A single tryptophan, the only one in its chain, sits on a helix of an Apple domain-containing protein from Roseobacteraceae. The surface around it, built from helices, strands and loops, was the target for a helical minibinder of 91 residues.

Target sequence: MTQKPCYGTMFPETLGGGADNGTVTGKVFGYDTVPRGLAGPKRTPNVDTKEWEECLKCEAFDSCYKLSSAKFTLLTAIDGPIQT

Starting binder: SSLKRREKMLKVFLKVFQAILDARDEYRQTGDKKKVSKYLNKVKDKIRESFDEFIKEDEDEDEEELEEARKQFSFLLDFVERFQKIIQLLN

In silico complex, binder last:
């Protein structure tokens, strides 16, 4: 089975640095960063439902989702506390 | 019914995704691994509760649909647990 070029990309592959607003997207899932004043930015998840339904039909969904989510969880954990 | 079920699962996915983003922000701001891990345990409990509710509301006993739901909720638990394990390895 040949894997599609989008394999493993359902979640964002970058966190957008320290931006106070903006959108970060993977193939299916992303989030918007919205300024909240002194409380700091708020991140709101979003989904491209058309892409989600397409991925659900994919024969490789299980492994693709596991890889995509694993990459995202690693990315978010490594981008931990800012040290001064 | 099938469409309604998919929409319900997607809502649970987004809630879990939001919880991970919140936990990451908390960890980044405080570095408090214990507090974040405790929160993530509560998220896992909510995922399990959501699955139990999903099963009770399912008037259709189609075993294939039920097994797919179990797999989807298992992916959500693994998603949270993987993040939780990684942050405990960080210094």
């Amino acid at each position: 089975m040949t894997q599609k070029p989008c394999y493993g990309t359902m979640f964002p592959e970058t966190l957008g640095g320290g931006a106070d607003n903006g959108t970060v997207t993977g193939k299916v899932f992303g989030y918007d960063t919205v300024p909240r004043g002194l409380a700091g930015p708020k991140r709101t998840p979003n989904v491209d439902t058309k892409e989600w339904e397409e991925c659900l039909k994919c024969e490789a969904f299980d492994s693709c989702y596991k890889l995509s989510s694993a990459k995202f969880t690693l990315l978010t954990a490594i981008d931990g506390p800012i040290q001064t | 019914s099938s469409l309604k079920r998919r929409e319900k699962m997607l809502k649970v996915f987004l809630k879990v995704f939001q919880a991970i983003l919140d936990a990451r922000d908390e960890y980044r701001q405080t570095g408090d691994k214990k507090k974040v891990s405790k929160y993530l345990n509560k998220v896992k409990d909510k995922i399990r509760e959501s699955f139990d509710e999903f099963i009770k509301e399912d008037e259709d006993e189609d075993e294939e649909e039920l097994e797919e739901a179990r797999k989807q909720f298992s992916f959500l638990l693994d998603f949270v647990e993987r993040f939780q394990k990684i942050i405990q390895l960080l210094n």

Every structure and outcome described here was computed, and none was checked by experiment. The starting design could not be placed on the target with confidence. Each variant was made from the best design so far and compared with it.

The first variant changed phenylalanine 83 to leucine in the binder's third helix, and it likely tied with the start on binding. Neither sequence had a reliable position on the target, so there were no contacts to compare. The smaller hydrophobic side chain was not kept.

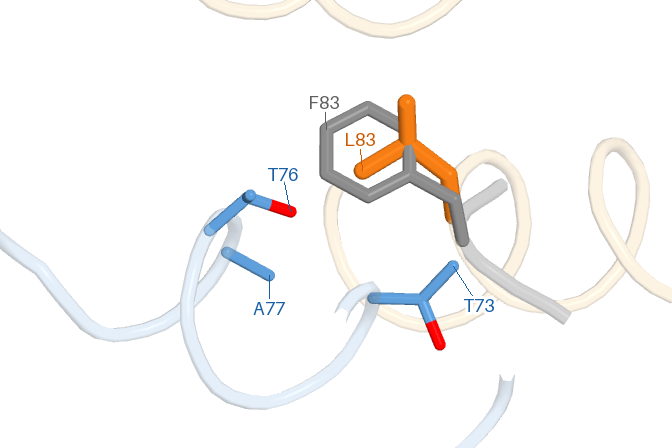
Phenylalanine 83 to leucine is shown near target Thr73, Thr76 and Ala77, with the old side chain gray, the new one orange and the target's residues blue. Only one of the repeated predictions is pictured each time, with dashes for its possible hydrogen bonds; the text counts only contacts that most of the models share.

Changing phenylalanine 13 to tyrosine, leucine 21 to arginine and tyrosine 27 to leucine, all in the binder's first helix, was predicted to harm binding. The placement remained uncertain, and with three changes made together, none could be singled out as the cause. The starting design stayed in place.

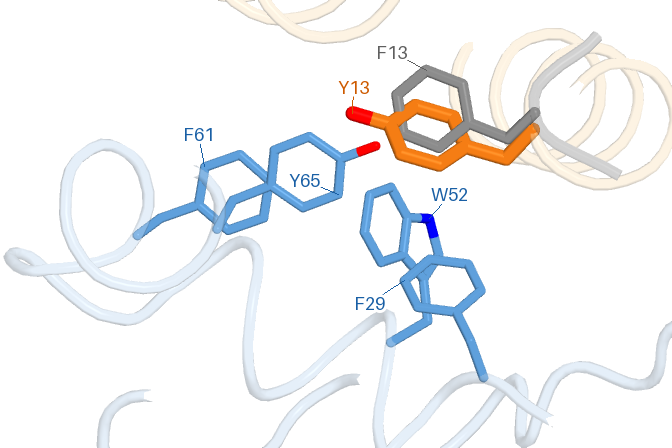
Phenylalanine 13 to tyrosine is shown with target Phe29, Trp52, Phe61 and Tyr65.

Changing arginine 28 to leucine, phenylalanine 79 to tryptophan and leucine 90 to lysine had a roughly neutral influence on predicted binding. These changes lay in the first helix, the third helix and the terminal loop, respectively. The model still found no dependable binding arrangement, and all three were dropped.

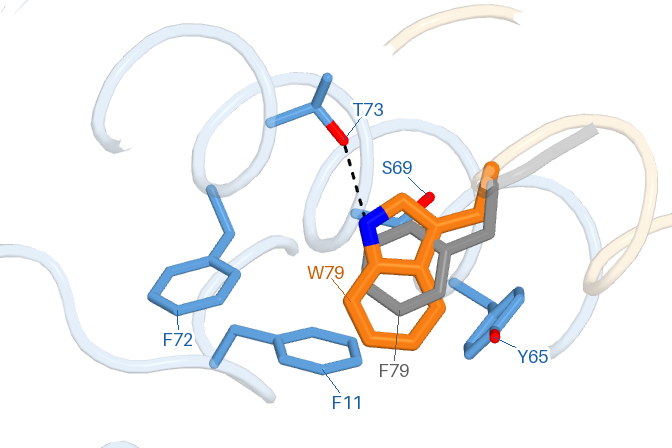
Phenylalanine 79 to tryptophan is shown with target Phe11, Tyr65, Ser69, Phe72 and Thr73.

With phenylalanine 79 to methionine alone, predicted binding improved. The binder now took up a well-defined position, with Met79 resting against target Phe11, Ser69 and Phe72. Methionine is hydrophobic but slender and flexible, so it may have fitted a space that a rigid aromatic ring could not. This variant became the best design so far.

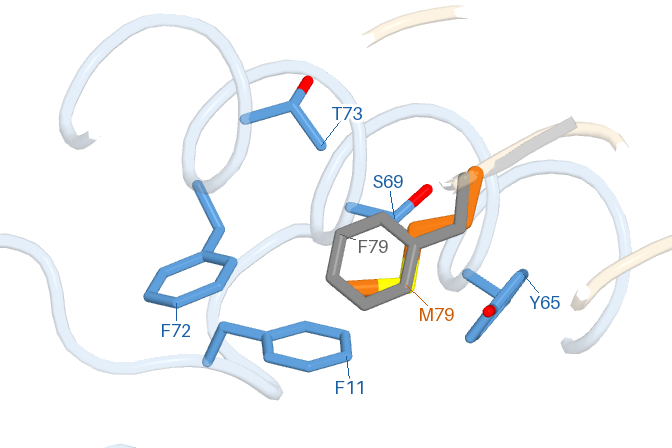
Phenylalanine 79 to methionine is shown with target Phe11, Tyr65, Ser69, Phe72 and Thr73.

Against that design, leucine 21 to glutamate likely lost on binding. The binder's Leu21 had lain against target Arg43, Pro45 and Phe72, and with glutamate the complex could no longer be modelled reliably. A negative charge near an arginine might look attractive, but covering the proline and phenylalanine with a nonpolar side chain apparently mattered more. Leucine stayed.

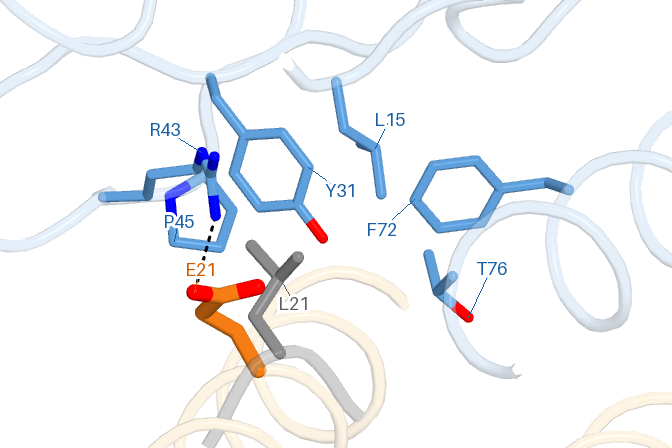
Leucine 21 to glutamate is shown with target Leu15, Tyr31, Arg43, Pro45, Phe72 and Thr76.

Methionine 79 to isoleucine was harmful to modelled binding. The methionine's fit against target Phe11, Ser69 and Phe72 gave way to an uncertain placement of the whole binder. Isoleucine is similar in size and also hydrophobic, but it branches close to the backbone. Taken with the aromatic residues tried here, this suggested that the site suited an unbranched, adaptable chain, and Met79 was retained.

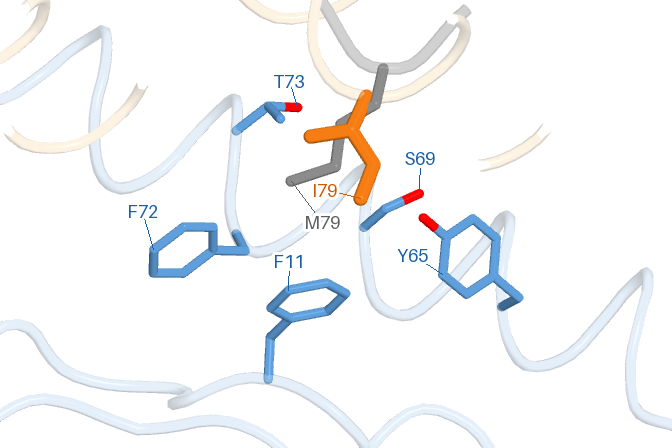
Methionine 79 to isoleucine is shown with target Phe11, Tyr65, Ser69, Phe72 and Thr73.

Leucine 10 to phenylalanine, in the binder's first helix, disfavored binding in the prediction. Leu10 had nestled against target Val47, Thr49 and Trp52, whereas the phenylalanine variant had no trustworthy docked structure. The larger, stiffer ring probably crowded the space beside the tryptophan. The change was discarded.

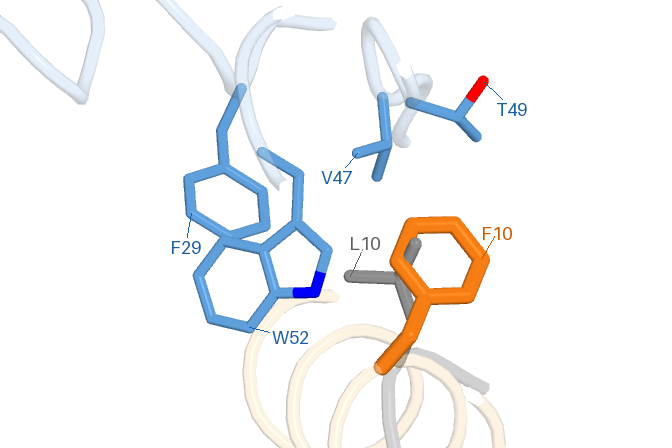
Leucine 10 to phenylalanine is shown with target Phe29, Val47, Thr49 and Trp52.

After the change of phenylalanine 13 to histidine, predicted binding improved greatly. The binder's His13 kept the phenylalanine's contacts with target Phe29, Trp52 and Tyr65 and added a hydrogen bond to Tyr65. Histidine offers a flat ring that also carries polar nitrogens, which plausibly let it satisfy the tyrosine while still lying among aromatic neighbors. The earlier tyrosine at this position was no fair comparison, since it came with other changes on an unsettled design.

Contacts also shifted along the first helix. Binder Leu21 reached target Tyr31, and binder Asp25 formed a salt bridge with target Arg43, while binder Leu14, Arg24 and Gln29 lost touch with target Pro45, Leu15 and Ala39, respectively. The gain may therefore have owed something to a reseating of the helix. His13 was carried forward.

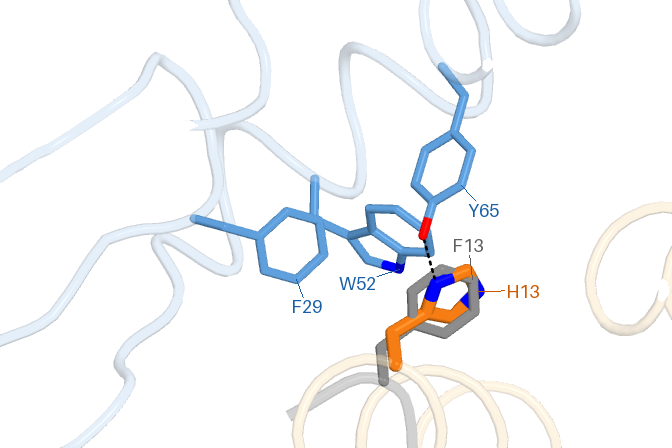
Phenylalanine 13 to histidine is shown with target Phe29, Trp52 and Tyr65.

Glutamine 18 to methionine likely won on binding against the best design so far. The binder's Gln18 had touched target Pro45 and made a hydrogen bond to the backbone of Arg43. Met18 gave up that bond and lay along the target strand at Arg43, Thr44 and Pro45. Nearby, binder Leu10, Phe17 and Leu21 picked up target Thr49, Tyr31 and Phe72, respectively, although Phe17 left Pro45 and binder Asp25 no longer pressed against Arg43. Broader nonpolar coverage seemed to be worth more here than the hydrogen bond, and Met18 was adopted.

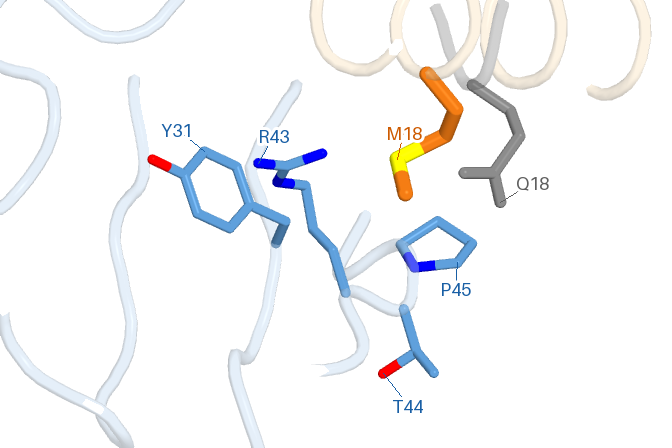
Glutamine 18 to methionine is shown with target Tyr31, Arg43, Thr44 and Pro45.

Phenylalanine 75 to leucine, in the binder's third helix, was essentially inconsequential for predicted binding. The phenylalanine had covered target Asp62, Tyr65 and Lys66, and leucine held on to the latter two. The contact with Asp62 thus appeared dispensable, but with no gain on offer, Phe75 remained.

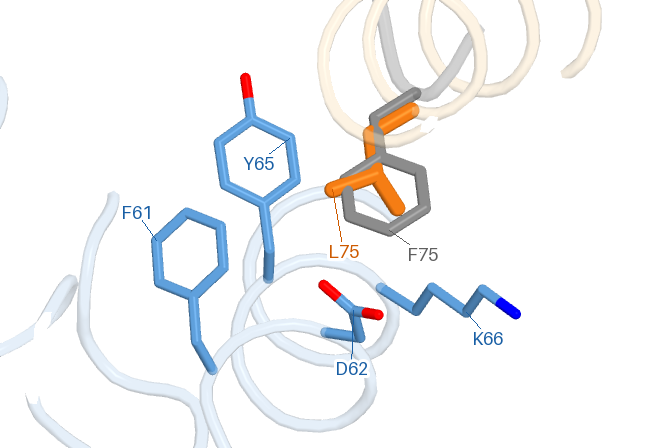
Phenylalanine 75 to leucine is shown with target Phe61, Asp62, Tyr65 and Lys66.

Arginine 82 to asparagine had about a neutral influence on computed binding. The binder's long arginine had leaned on target Ala70 and Thr73, whereas the short asparagine only grazed Thr73. Binder Gln72 meanwhile gained a contact with target Phe61. Either the arginine contributed little or the new contact made up for it, and the change was not kept.

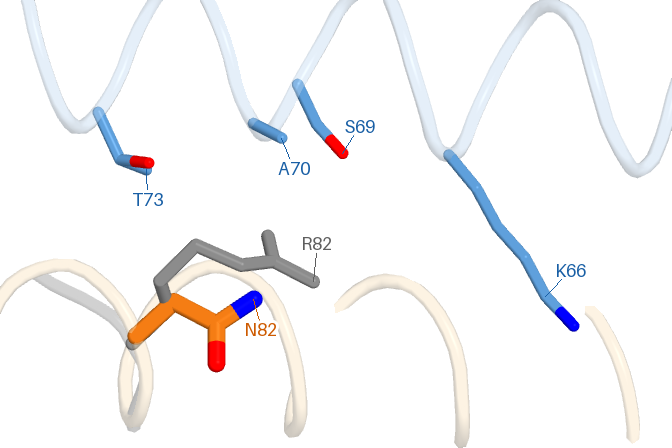
Arginine 82 to asparagine is shown with target Lys66, Ser69, Ala70 and Thr73.

With tyrosine 27 to phenylalanine, predicted binding persisted nearly unchanged. Both rings merely brushed target Ala77, and binder Gln72 again gained a contact with target Phe61. Removing the hydroxyl from a residue so lightly engaged would be expected to matter little. The binder kept Tyr27.

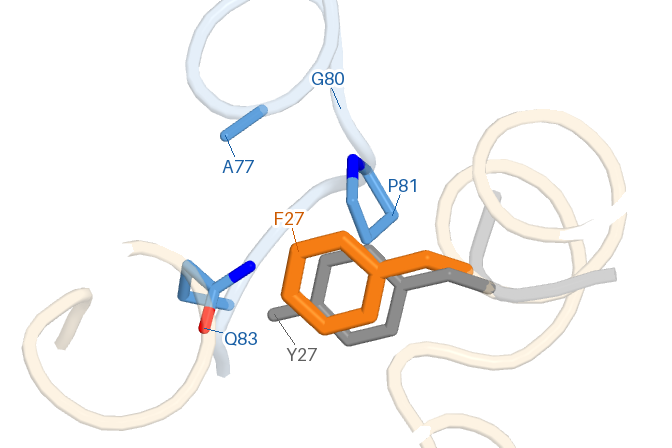
Tyrosine 27 to phenylalanine is shown with target Ala77, Gly80, Pro81 and Gln83.

Leucine 21 to arginine, this time on its own, likely lost on binding by a wide margin. The binder's leucine had been seated among target Tyr31, Arg43 and Phe72, and replacing it left the complex without a reliable arrangement. Repulsion from Arg43 may have contributed, but glutamate had also fared worse here. The inference that fitted both was that this largely hydrophobic spot tolerated neither charge, and Leu21 stayed.

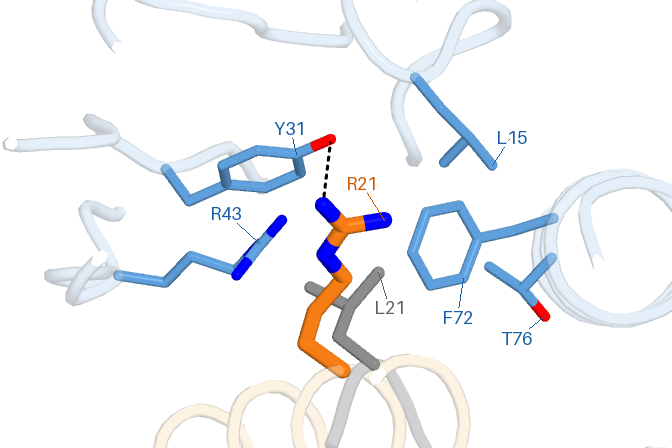
Leucine 21 to arginine is shown with target Leu15, Tyr31, Arg43, Phe72 and Thr76.

Phenylalanine 75 to isoleucine was predicted to be harmful. Like leucine, isoleucine kept target Tyr65 and Lys66 and let go of Asp62, so its own contacts did not explain the difference. More distant contacts were lost, however, between binder Leu10 and target Thr49 and between binder Arg82 and target Thr73. Branching next to the backbone may have disturbed how the helix sat. The change was rejected.

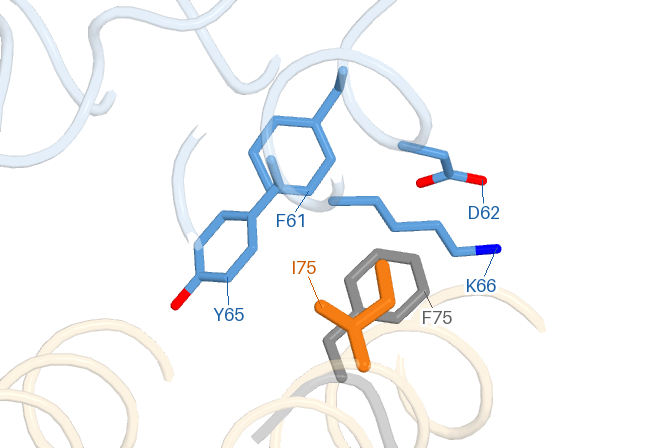
Phenylalanine 75 to isoleucine is shown with target Phe61, Asp62, Tyr65 and Lys66.

Together, leucine 14 to threonine, glutamine 72 to histidine and leucine 76 to methionine favored binding in the model. In the binder's first helix, Leu14 had contacted target Phe29 and Val47, while the smaller Thr14 contacted Pro45 and Val47. In the third helix, Gln72 had only skimmed target Trp52, Leu56 and Phe61, whereas His72 sat firmly against Trp52 and Phe61. Met76, like the leucine before it, hardly reached target Tyr65.

Binder Arg6 also gained a contact with target Glu53, and binder Phe75 gained one with target Phe61. A new ring against the target's aromatic residues was a plausible source of the benefit, but no variant separated the three changes. All were carried forward.

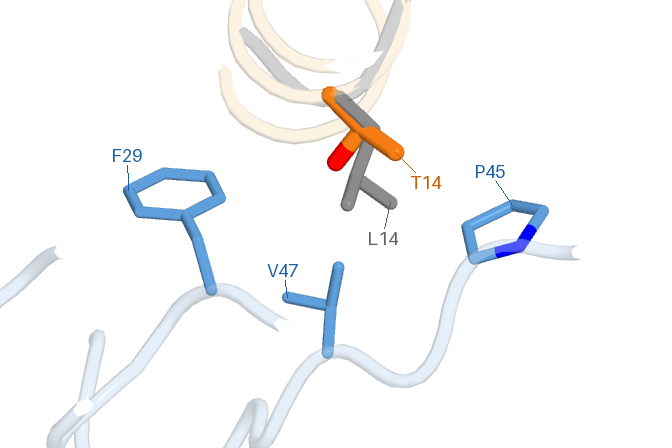
Leucine 14 to threonine is shown with target Phe29, Pro45 and Val47.

After phenylalanine 83 to methionine, predicted binding stayed about level. The binder's Phe83 had spanned target Thr73, Thr76 and Ala77, and methionine covered just the threonines. Binder Met79 gained target Thr73, while binder Phe75 lost target Phe61. These small shifts may have balanced out, and the phenylalanine was retained.

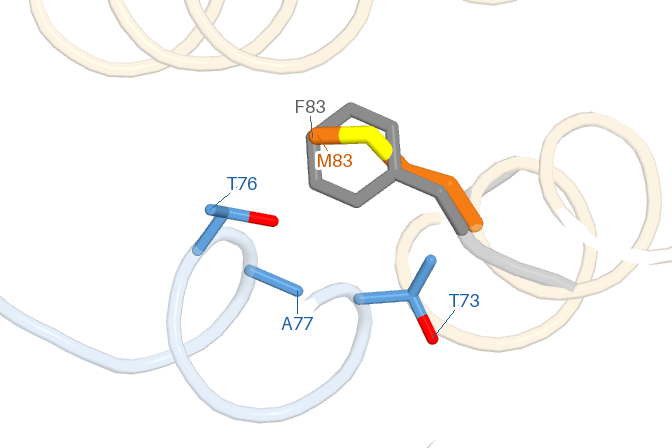
Phenylalanine 83 to methionine is shown with target Thr73, Thr76 and Ala77.

Phenylalanine 75 to leucine, repeated on the updated design, again likely tied on binding. Leucine gave up target Phe61 as well as Asp62 but still rested on Tyr65 and Lys66. This supported the view that the ring's extra reach added little, and the best design so far was unchanged.

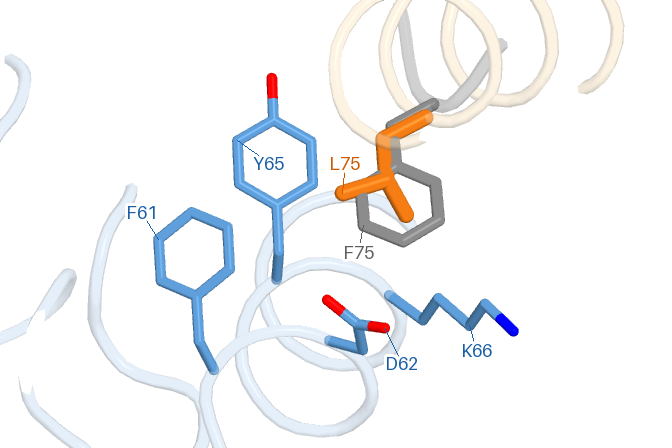
Phenylalanine 75 to leucine is shown with target Phe61, Asp62, Tyr65 and Lys66.

Arginine 24 to threonine made little difference to predicted binding. The binder's Arg24 had touched target Thr76 and formed a salt bridge with Asp79, but it also lay near the like charge of target Arg43. Threonine kept only the Thr76 contact. Elsewhere, binder Asp22 lost its salt bridge to Arg43, binder Arg28 came close to that same positive charge, and binder Met79 gained target Phe72 and Thr73. Favorable and unfavorable effects appeared to cancel, and Arg24 stayed.

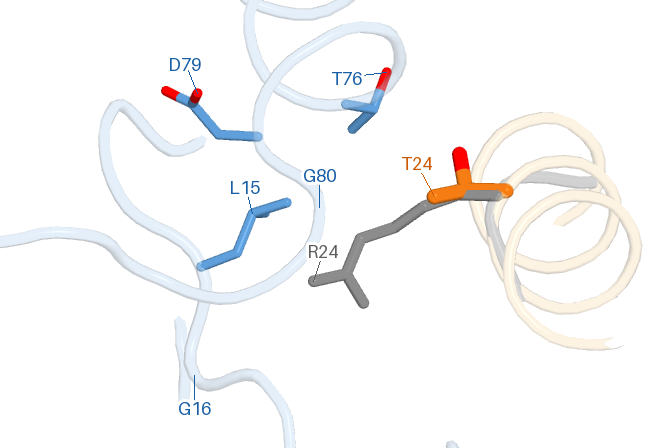
Arginine 24 to threonine is shown with target Leu15, Gly16, Thr76, Asp79 and Gly80.

The best design overall carried His13, Thr14, Met18, His72, Met76 and Met79. It had a confidently modelled interface and was predicted to bind far better than the start.

Final binder: SSLKRREKMLKVHTKVFMAILDARDEYRQTGDKKKVSKYLNKVKDKIRESFDEFIKEDEDEDEEELEEARKHFSFMLDMVERFQKIIQLLN

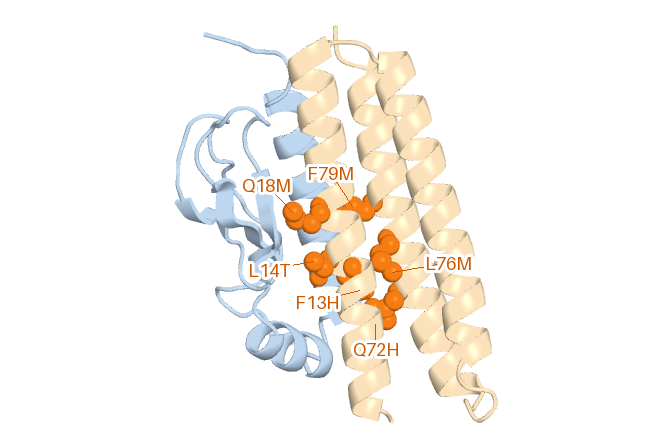
The whole final complex is shown with the target pale blue, the binder pale orange and the side chains that differ from the start as orange spheres.

The predictions favored a binder that laid its first and third helices across the target's aromatic surface, with side chains matched closely in shape. At binder position 13 they favored histidine, lying among target Phe29, Trp52 and Tyr65 and hydrogen bonding to the tyrosine. They favored leucine at 10 beside Trp52, methionine at 18 along Arg43 to Pro45, leucine at 21 against Tyr31 and Phe72, and flexible methionine at 79 against Phe11 and Ser69. Position 75 accepted phenylalanine or leucine over Tyr65 and Lys66, while Thr14, His72 and Met76 were supported only as a group.

Binder Phe17 made broad contact with the target's aromatic residues, and salt bridges joined binder Arg6 to target Glu53, Asp22 and Asp25 to Arg43, and Lys71 to Asp62, although none of these binder residues was varied. Positions 24, 27, 82 and 83 tolerated the single changes tried. The predictions argued against either charge at 21, a bulky ring at 10 or 79, and isoleucine at 75 or 79.